# Side-chain swaps in a minibinder for a Methylobacterium XRE-family regulator

The site on this XRE-family transcriptional regulator from Methylobacterium mixes acidic stretches, exposed hydrocarbon and an arginine-rich helix. A binder must cover the nonpolar surface without stranding the charges around it. The structures and binding effects described here were predicted by computation, not measured.

Target sequence: MAPAKFRLDPAAPPRLTPEEEARLDAMTDAAITAAAEADPDNPPLTDEEIERGLFARDVRRTRKSLSLTQEGFAAALGIPLGTLRNWEQGRVRPDPALRALIRLVKDDPERAVRVLAVAS

Starting 77-residue binder, the first lead: MKYTLILTDKDGKSFEFKADTANKAKRDVLQFLFYSDEVSPEGVVIEFTADGESTGVVTAKDKNGAGEIKELLKKLQ

Here is the predicted structure of the unmutated complex.
Amino acid sequence: MAPAKFRLDPAAPPRLTPEEEARLDAMTDAAITAAAEADPDNPPLTDEEIERGLFARDVRRTRKSLSLTQEGFAAALGIPLGTLRNWEQGRVRPDPALRALIRLVKDDPERAVRVLAVAS
Amino acid sequence: MKYTLILTDKDGKSFEFKADTANKAKRDVLQFLFYSDEVSPEGVVIEFTADGESTGVVTAKDKNGAGEIKELLKKLQ
């Protein structure tokens, strides 16, 4: 429906003031509570669910940037295949060390694989 | 009640998610963002509508904006 699909300009508007952000955050919390009460089968997203999904996406994109299968990437990192599959399925909330590892791999994937392959 | 999220990437590709509740629409968008290879995270714009009326818009600002999506989705109705 063309009138209902009016899109916003991709150029982002100026950032909100801290007071405006706090007010919006409070409104968002109330809306999340109301939505949970209206649909108990679809509760509001938790921070953990979001962190697991973002990590899964980062791992998968990094692996695909190297044109590797899951088995190949697990071998390159020196980890069990099942561990890598759990990451890509959103079953793991990464601790800071794991986040740093994937960030380093993303920064220079070929160097990271060379370094890690020597250790295994 | 009809909730619609329209996700648009930096290349102008858009994806529509309809649901009877706002939380289901948000969950469907997240599943798509997290587990699909079809979207670029750079410059993603997400617009919420309820019964055809816009209720919120959020924008991820850079190519690694996936980290911002957590906070952006908390602000959507």

Swaps that did not yield a new lead were discarded.

## 1. Binder positions 68 and 72

This mutant changed glutamate 68 to leucine in a loop and leucine 72 to tyrosine in helix 2. Neither original residue touched the target steadily. It ranked lower than the starting design. The replacements also made no steady contact, and the pose shifted for reasons the contacts did not explain.

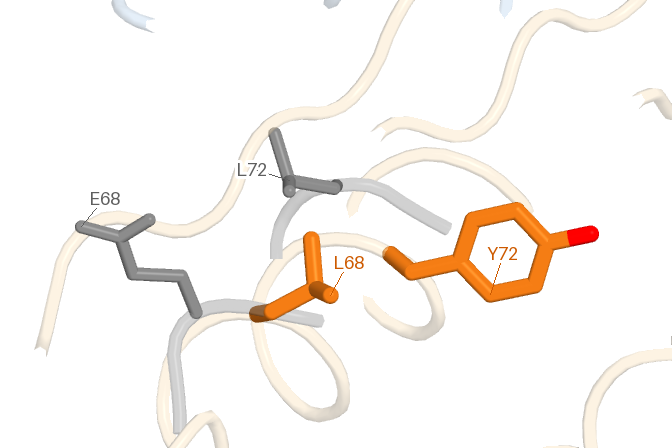
Glutamate 68 to leucine and leucine 72 to tyrosine, with old side chains gray and new ones orange; target residues, blue in close-ups, are too distant to appear. The close-ups each come from a single predicted structure, whose polar contacts are dashed; the description keeps to bonds found in a majority of the models.

## 2. Binder positions 23 and 27

Helix 1 received asparagine 23 to glutamate and arginine 27 to threonine. Both originals packed against target Asn42, and Arg27 also reached target Pro43, Leu45 and Glu49. The pair ranked lower, with no reliable pose. Threonine was probably too short to replace arginine's backbone hydrogen bond and salt bridge.

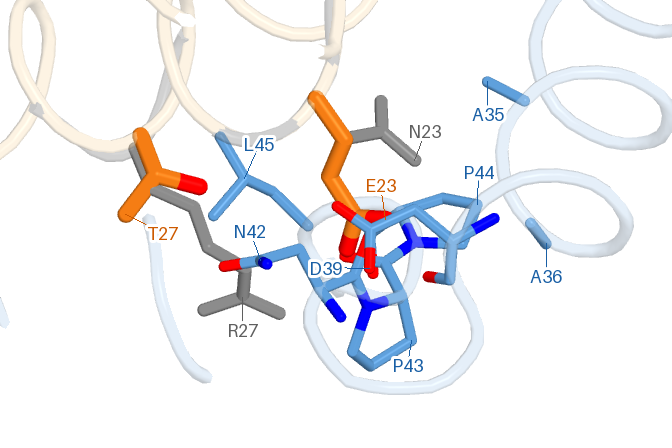
Asparagine 23 to glutamate and arginine 27 to threonine, overlaid on the earlier pose near target Asp39, Asn42 and Pro43.

## 3. Binder positions 27, 39 and 47

Arginine 27 to serine was combined with valine 39 to alanine and glutamate 47 to arginine. Unlike Arg27, the latter two originals only grazed the target. The mutant ranked lower and could not be placed confidently, plausibly because it again lacked arginine's reach at position 27.

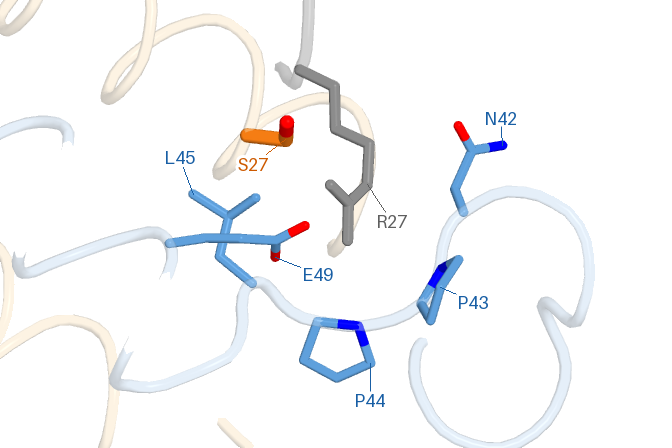
Arginine 27 to serine near target Asn42, Pro43, Leu45 and Glu49.

## 4. Binder positions 23, 34 and 49

The swaps were asparagine 23 to leucine, phenylalanine 34 to serine and threonine 49 to leucine. Asn23 touched target Asn42, Phe34 covered target Ile50, Gly53 and Leu54, and Thr49 had no steady partner. The ranking was far lower and the pose uncertain. Small, polar serine may have left that nonpolar patch uncovered.

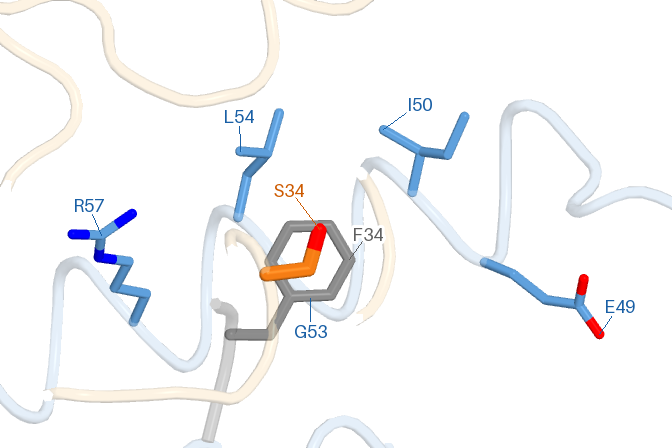
Phenylalanine 34 to serine beside target Ile50, Gly53 and Leu54.

## 5. Binder positions 21 and 34

Threonine 21 to lysine replaced a loop residue hydrogen-bonded to target Asp39, while phenylalanine 34 to methionine removed the ring from the nonpolar patch. This mutant ranked higher and became the current lead.

Lys21 packed against target Asp39. Met34 lay on target Gly53 and kept the backbone hydrogen bond to target Arg60. Elsewhere, binder Ser54 and Val57 engaged target Phe6, and binder Lys61 paired with target Glu21. A positive charge near acidic surface, or methionine's flexibility, could have helped.

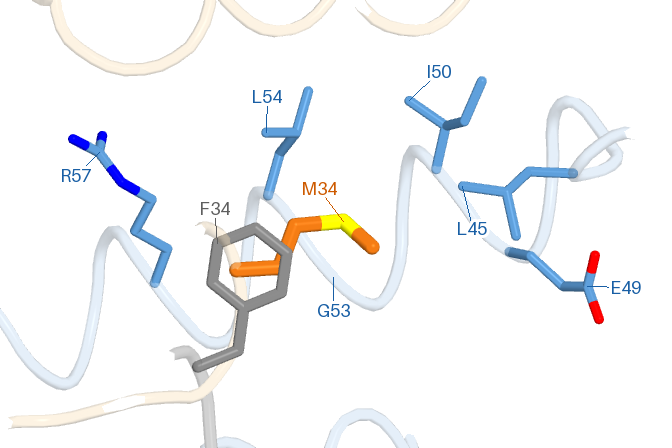
Phenylalanine 34 to methionine near target Leu45, Ile50, Gly53 and Leu54.

## 6. Binder positions 14, 35 and 54

Serine 14 to alanine accompanied tyrosine 35 to aspartate and serine 54 to asparagine. Ser14 brushed target Pro10, Tyr35 rested on target Gly53, Ala56, Gln89 and Gly90, and Ser54 hydrogen-bonded to the target's Phe6 backbone. The mutant ranked far lower than the current lead, without a dependable pose. Aspartate was probably a poor substitute for a ring lying over small residues.

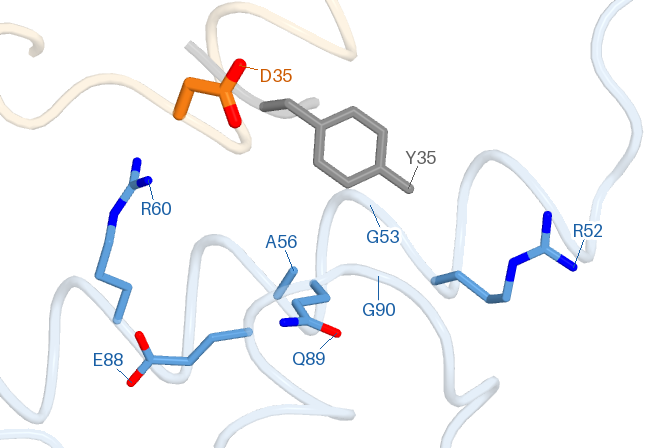
Tyrosine 35 to aspartate near target Gly53, Ala56, Gln89 and Gly90.

## 7. Binder positions 34, 35 and 77

Methionine 34 to isoleucine and tyrosine 35 to lysine altered the neighbors over target Gly53. Glutamine 77 to aspartate replaced the terminal residue, which touched target Pro44 and Leu45. Together they ranked lower.

In a shifted pose, Ile34 kept methionine's contacts, but Lys35 merely skimmed target Arg60 and Asp77 grazed target Thr33. Lost packing at positions 35 and 77 was the likelier cost.

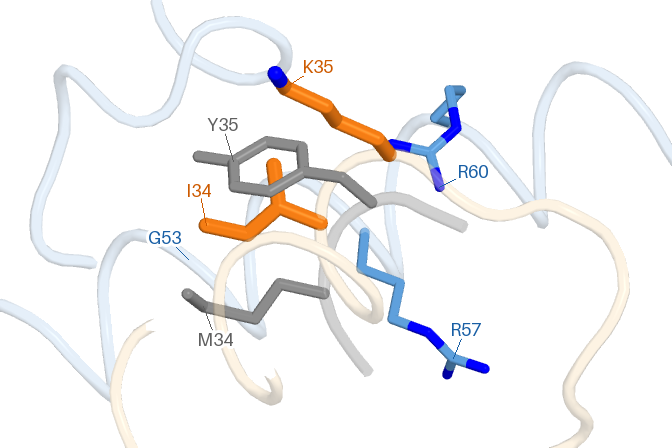
Methionine 34 to isoleucine and tyrosine 35 to lysine near target Gly53, Arg57 and Arg60, with the old binder overlaid on the new pose.

## 8. Binder positions 37 and 77

Aspartate 37 to proline was paired with glutamine 77 to aspartate. Loop residue Asp37 formed a salt bridge with target Arg60, and Gln77 hydrogen-bonded to the target's Leu45 backbone. A far lower ranking followed, with no trustworthy placement. Proline cannot pair with arginine, and aspartate's side chain cannot donate a hydrogen bond, so either loss could have mattered.

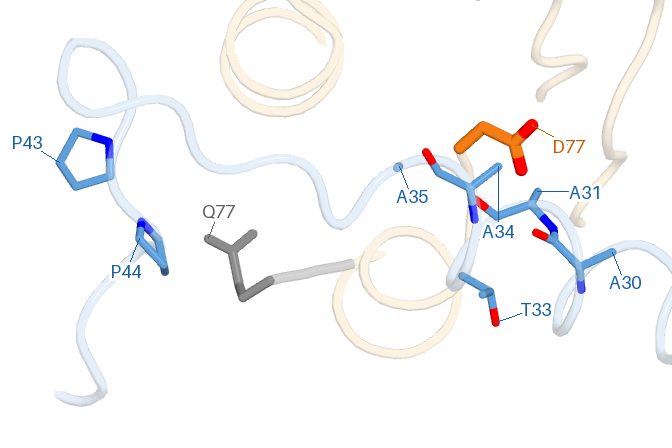
Glutamine 77 to aspartate, overlaid on the earlier pose near target Thr33, Pro43 and Pro44.

## 9. Binder positions 33 and 77

Here the swaps were leucine 33 to glutamate and glutamine 77 to arginine. Leu33, in helix 1, lightly touched target Arg57 and Arg60, while Gln77 lay against target Leu45. The mutant ranked far lower, and its pose was unresolved. Glutamate may have disturbed nonpolar packing despite the nearby arginines.

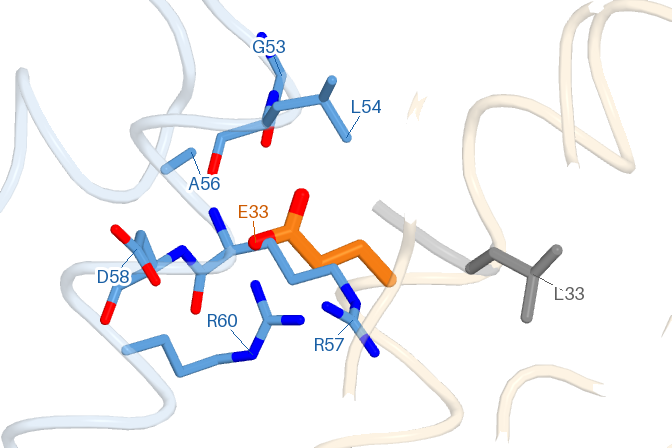
Leucine 33 to glutamate, overlaid on the earlier pose near target Leu54, Arg57 and Arg60.

## 10. Binder positions 23 and 58

Asparagine 23 to tryptophan and valine 58 to tyrosine introduced rings. Asn23 hydrogen-bonded to the target's Glu37 backbone, and Val58, in strand 4, touched target Thr28. This combination ranked far lower.

Trp23 packed against target Asp39 and Asn42, and Tyr58 against target Thr28 and Ile32. However, Asn23's hydrogen bond disappeared, as did contacts from binder Lys21, Lys24 and Arg27, suggesting that added bulk crowded the target's loop.

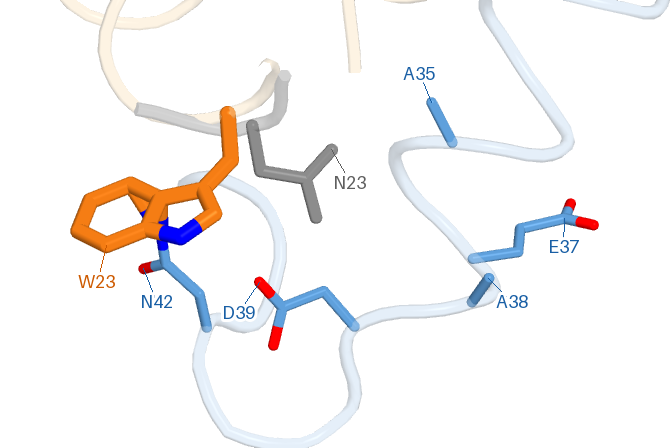
Asparagine 23 to tryptophan beside target Glu37, Asp39 and Asn42.

## 11. Binder positions 35 and 54

Tyrosine 35 to glutamine removed the ring over target Gly53 and Ala56, and serine 54 to tyrosine replaced the partner of target Phe6. The mutant ranked far lower and lacked a credible pose. Like aspartate and lysine, glutamine probably could not supply tyrosine's flat surface.

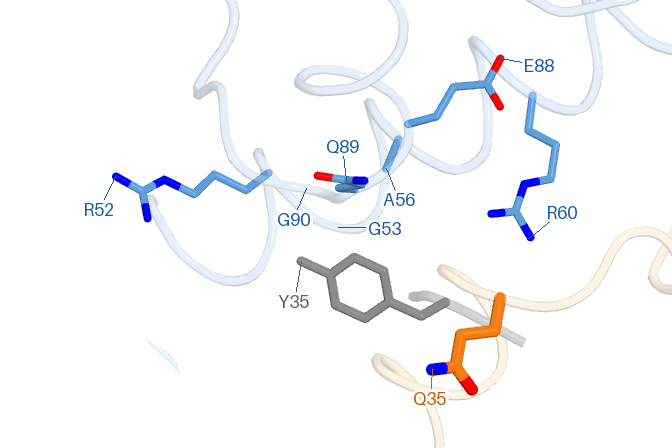
Tyrosine 35 to glutamine near target Gly53, Ala56 and Gly90.

## 12. Binder positions 67 and 71

Glycine 67 to phenylalanine, in a loop, and glutamate 71 to lysine, in helix 2, replaced residues with no steady target contact. The mutant ranked higher, and both swaps entered the current lead.

Neither replacement gained a steady partner, while binder Ser36 lost its backbone hydrogen bond to target Arg60 and binder Asp62 its salt bridge to target Arg61. The contacts did not explain the gain.

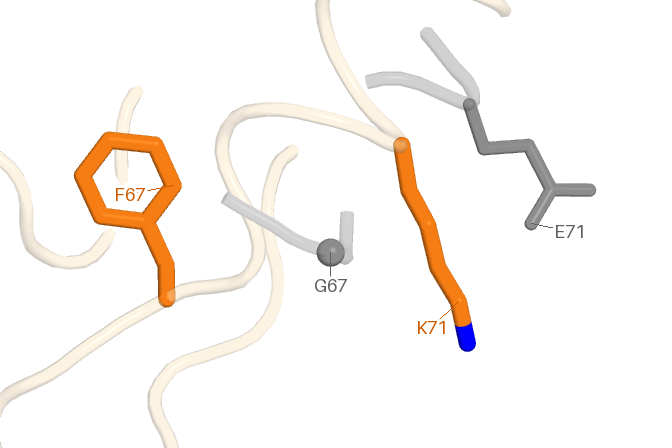
Glycine 67 to phenylalanine and glutamate 71 to lysine, with the old binder overlaid on the new pose and no target residue within range.

## 13. Binder positions 27 and 75

The next swaps were arginine 27 to phenylalanine and lysine 75 to threonine. Arg27 hydrogen-bonded to the target's Pro43 backbone, and Lys75 paired with target Asp25. They ranked far lower, leaving the pose in doubt. Neither replacement could reproduce these interactions, and losing positive charge probably hurt against acidic surface.

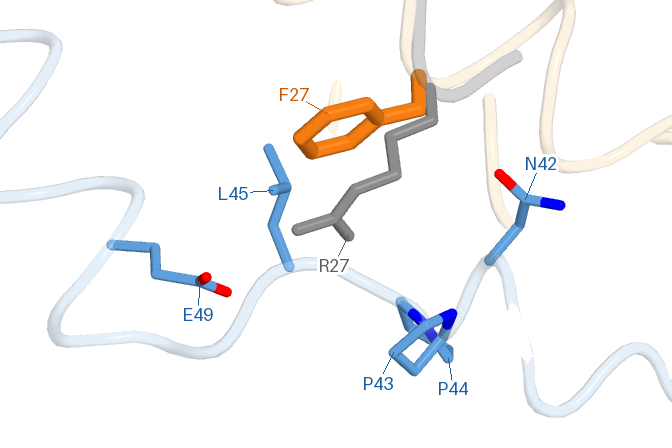
Arginine 27 to phenylalanine, overlaid on the earlier pose near target Asn42, Pro43 and Glu49.

## 14. Binder positions 58, 61 and 77

This mutant carried valine 58 to methionine, lysine 61 to leucine and glutamine 77 to arginine. Val58 grazed target Thr28 and Ile32, Lys61 paired with target Glu21, and Gln77 bonded to the target's Leu45 backbone. It ranked higher, becoming the current lead.

Met58 packed against target Thr28, and Leu61 hydrogen-bonded through its backbone to target Glu21. Arg77 kept glutamine's hydrogen bond, adding a salt bridge to target Asp47 and packing on target Ile50. Binder Tyr3 and Phe48 also gained contacts. Arginine's length and charge seemed suitable, although mutant 9 showed that this swap guaranteed nothing.

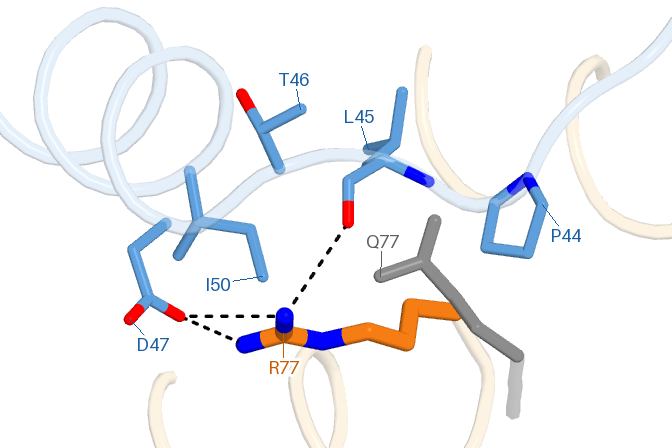
Glutamine 77 to arginine beside target Leu45, Asp47 and Ile50.

## 15. Binder positions 10, 36 and 41

Three loop swaps were combined: lysine 10 to asparagine, serine 36 to alanine and proline 41 to serine. Lys10 touched target Pro13, Ser36 again made its backbone bond to target Arg60, and Pro41 met target Arg61. The result ranked far lower, with no settled pose. Reduced packing or a looser loop may have been responsible.

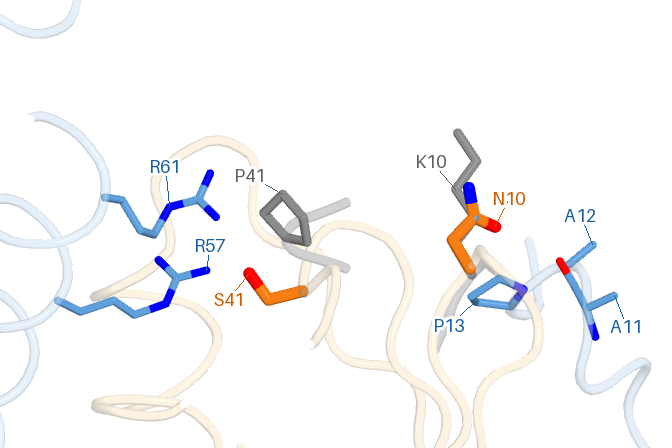
Lysine 10 to asparagine and proline 41 to serine, overlaid on the earlier pose near target Pro13, Arg57 and Arg61.

## 16. Binder positions 34 and 43

Methionine 34 to phenylalanine restored the starting residue, alongside glycine 43 to aspartate. Met34 packed against target Leu45 and Gly53, whereas loop residue Gly43 had no steady partner. The mutant ranked far lower.

In a different pose, Phe34 regained target Ile50 and Leu54 but lost target Leu45, and Asp43 made no steady contact. Either the rigid ring or the loss of glycine's flexibility could have repositioned the binder.

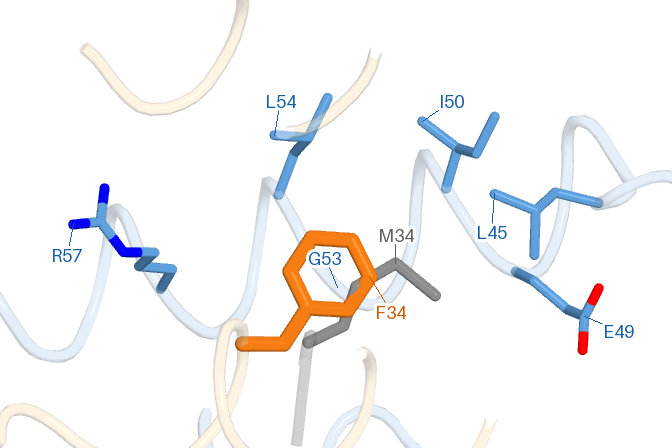
Methionine 34 to phenylalanine near target Leu45, Ile50, Gly53 and Leu54.

## The best design and what the target favored

Mutant 14 was the best overall, ranking far higher than the start with a confidently predicted interface. It carried Lys21, Met34, Met58, Leu61, Phe67, Lys71 and Arg77.

Final sequence: MKYTLILTDKDGKSFEFKADKANKAKRDVLQFLMYSDEVSPEGVVIEFTADGESTGVMTALDKNGAFEIKKLLKKLR

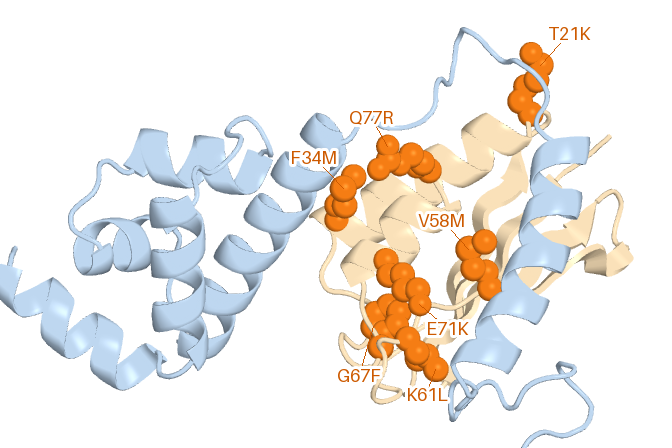
The final complex, with the target pale blue, the binder pale orange and side chains that differ from the start as orange spheres.

No swap was tested alone, so these preferences remained inferences. The predictions favored a binder anchored by helix 1: Asn23 and the long donor Arg27 along the target's Asn42–Pro43 loop, flexible, nonpolar Met34 over target Leu45 and Gly53, and aromatic Tyr35 over target Ala56 and Gly90.

They also favored complementary charges around this core. Binder Asp37 paired with target Arg60 and Lys64, binder Lys71 and Lys75 with target Glu21, Lys75 also with target Asp25, and binder Arg77 with target Asp47.

The changes to avoid, on these predictions, were replacing binder Arg27, Tyr35 or Asp37, putting serine at position 34, adding bulk at position 23 and placing an acid at position 33 or 77.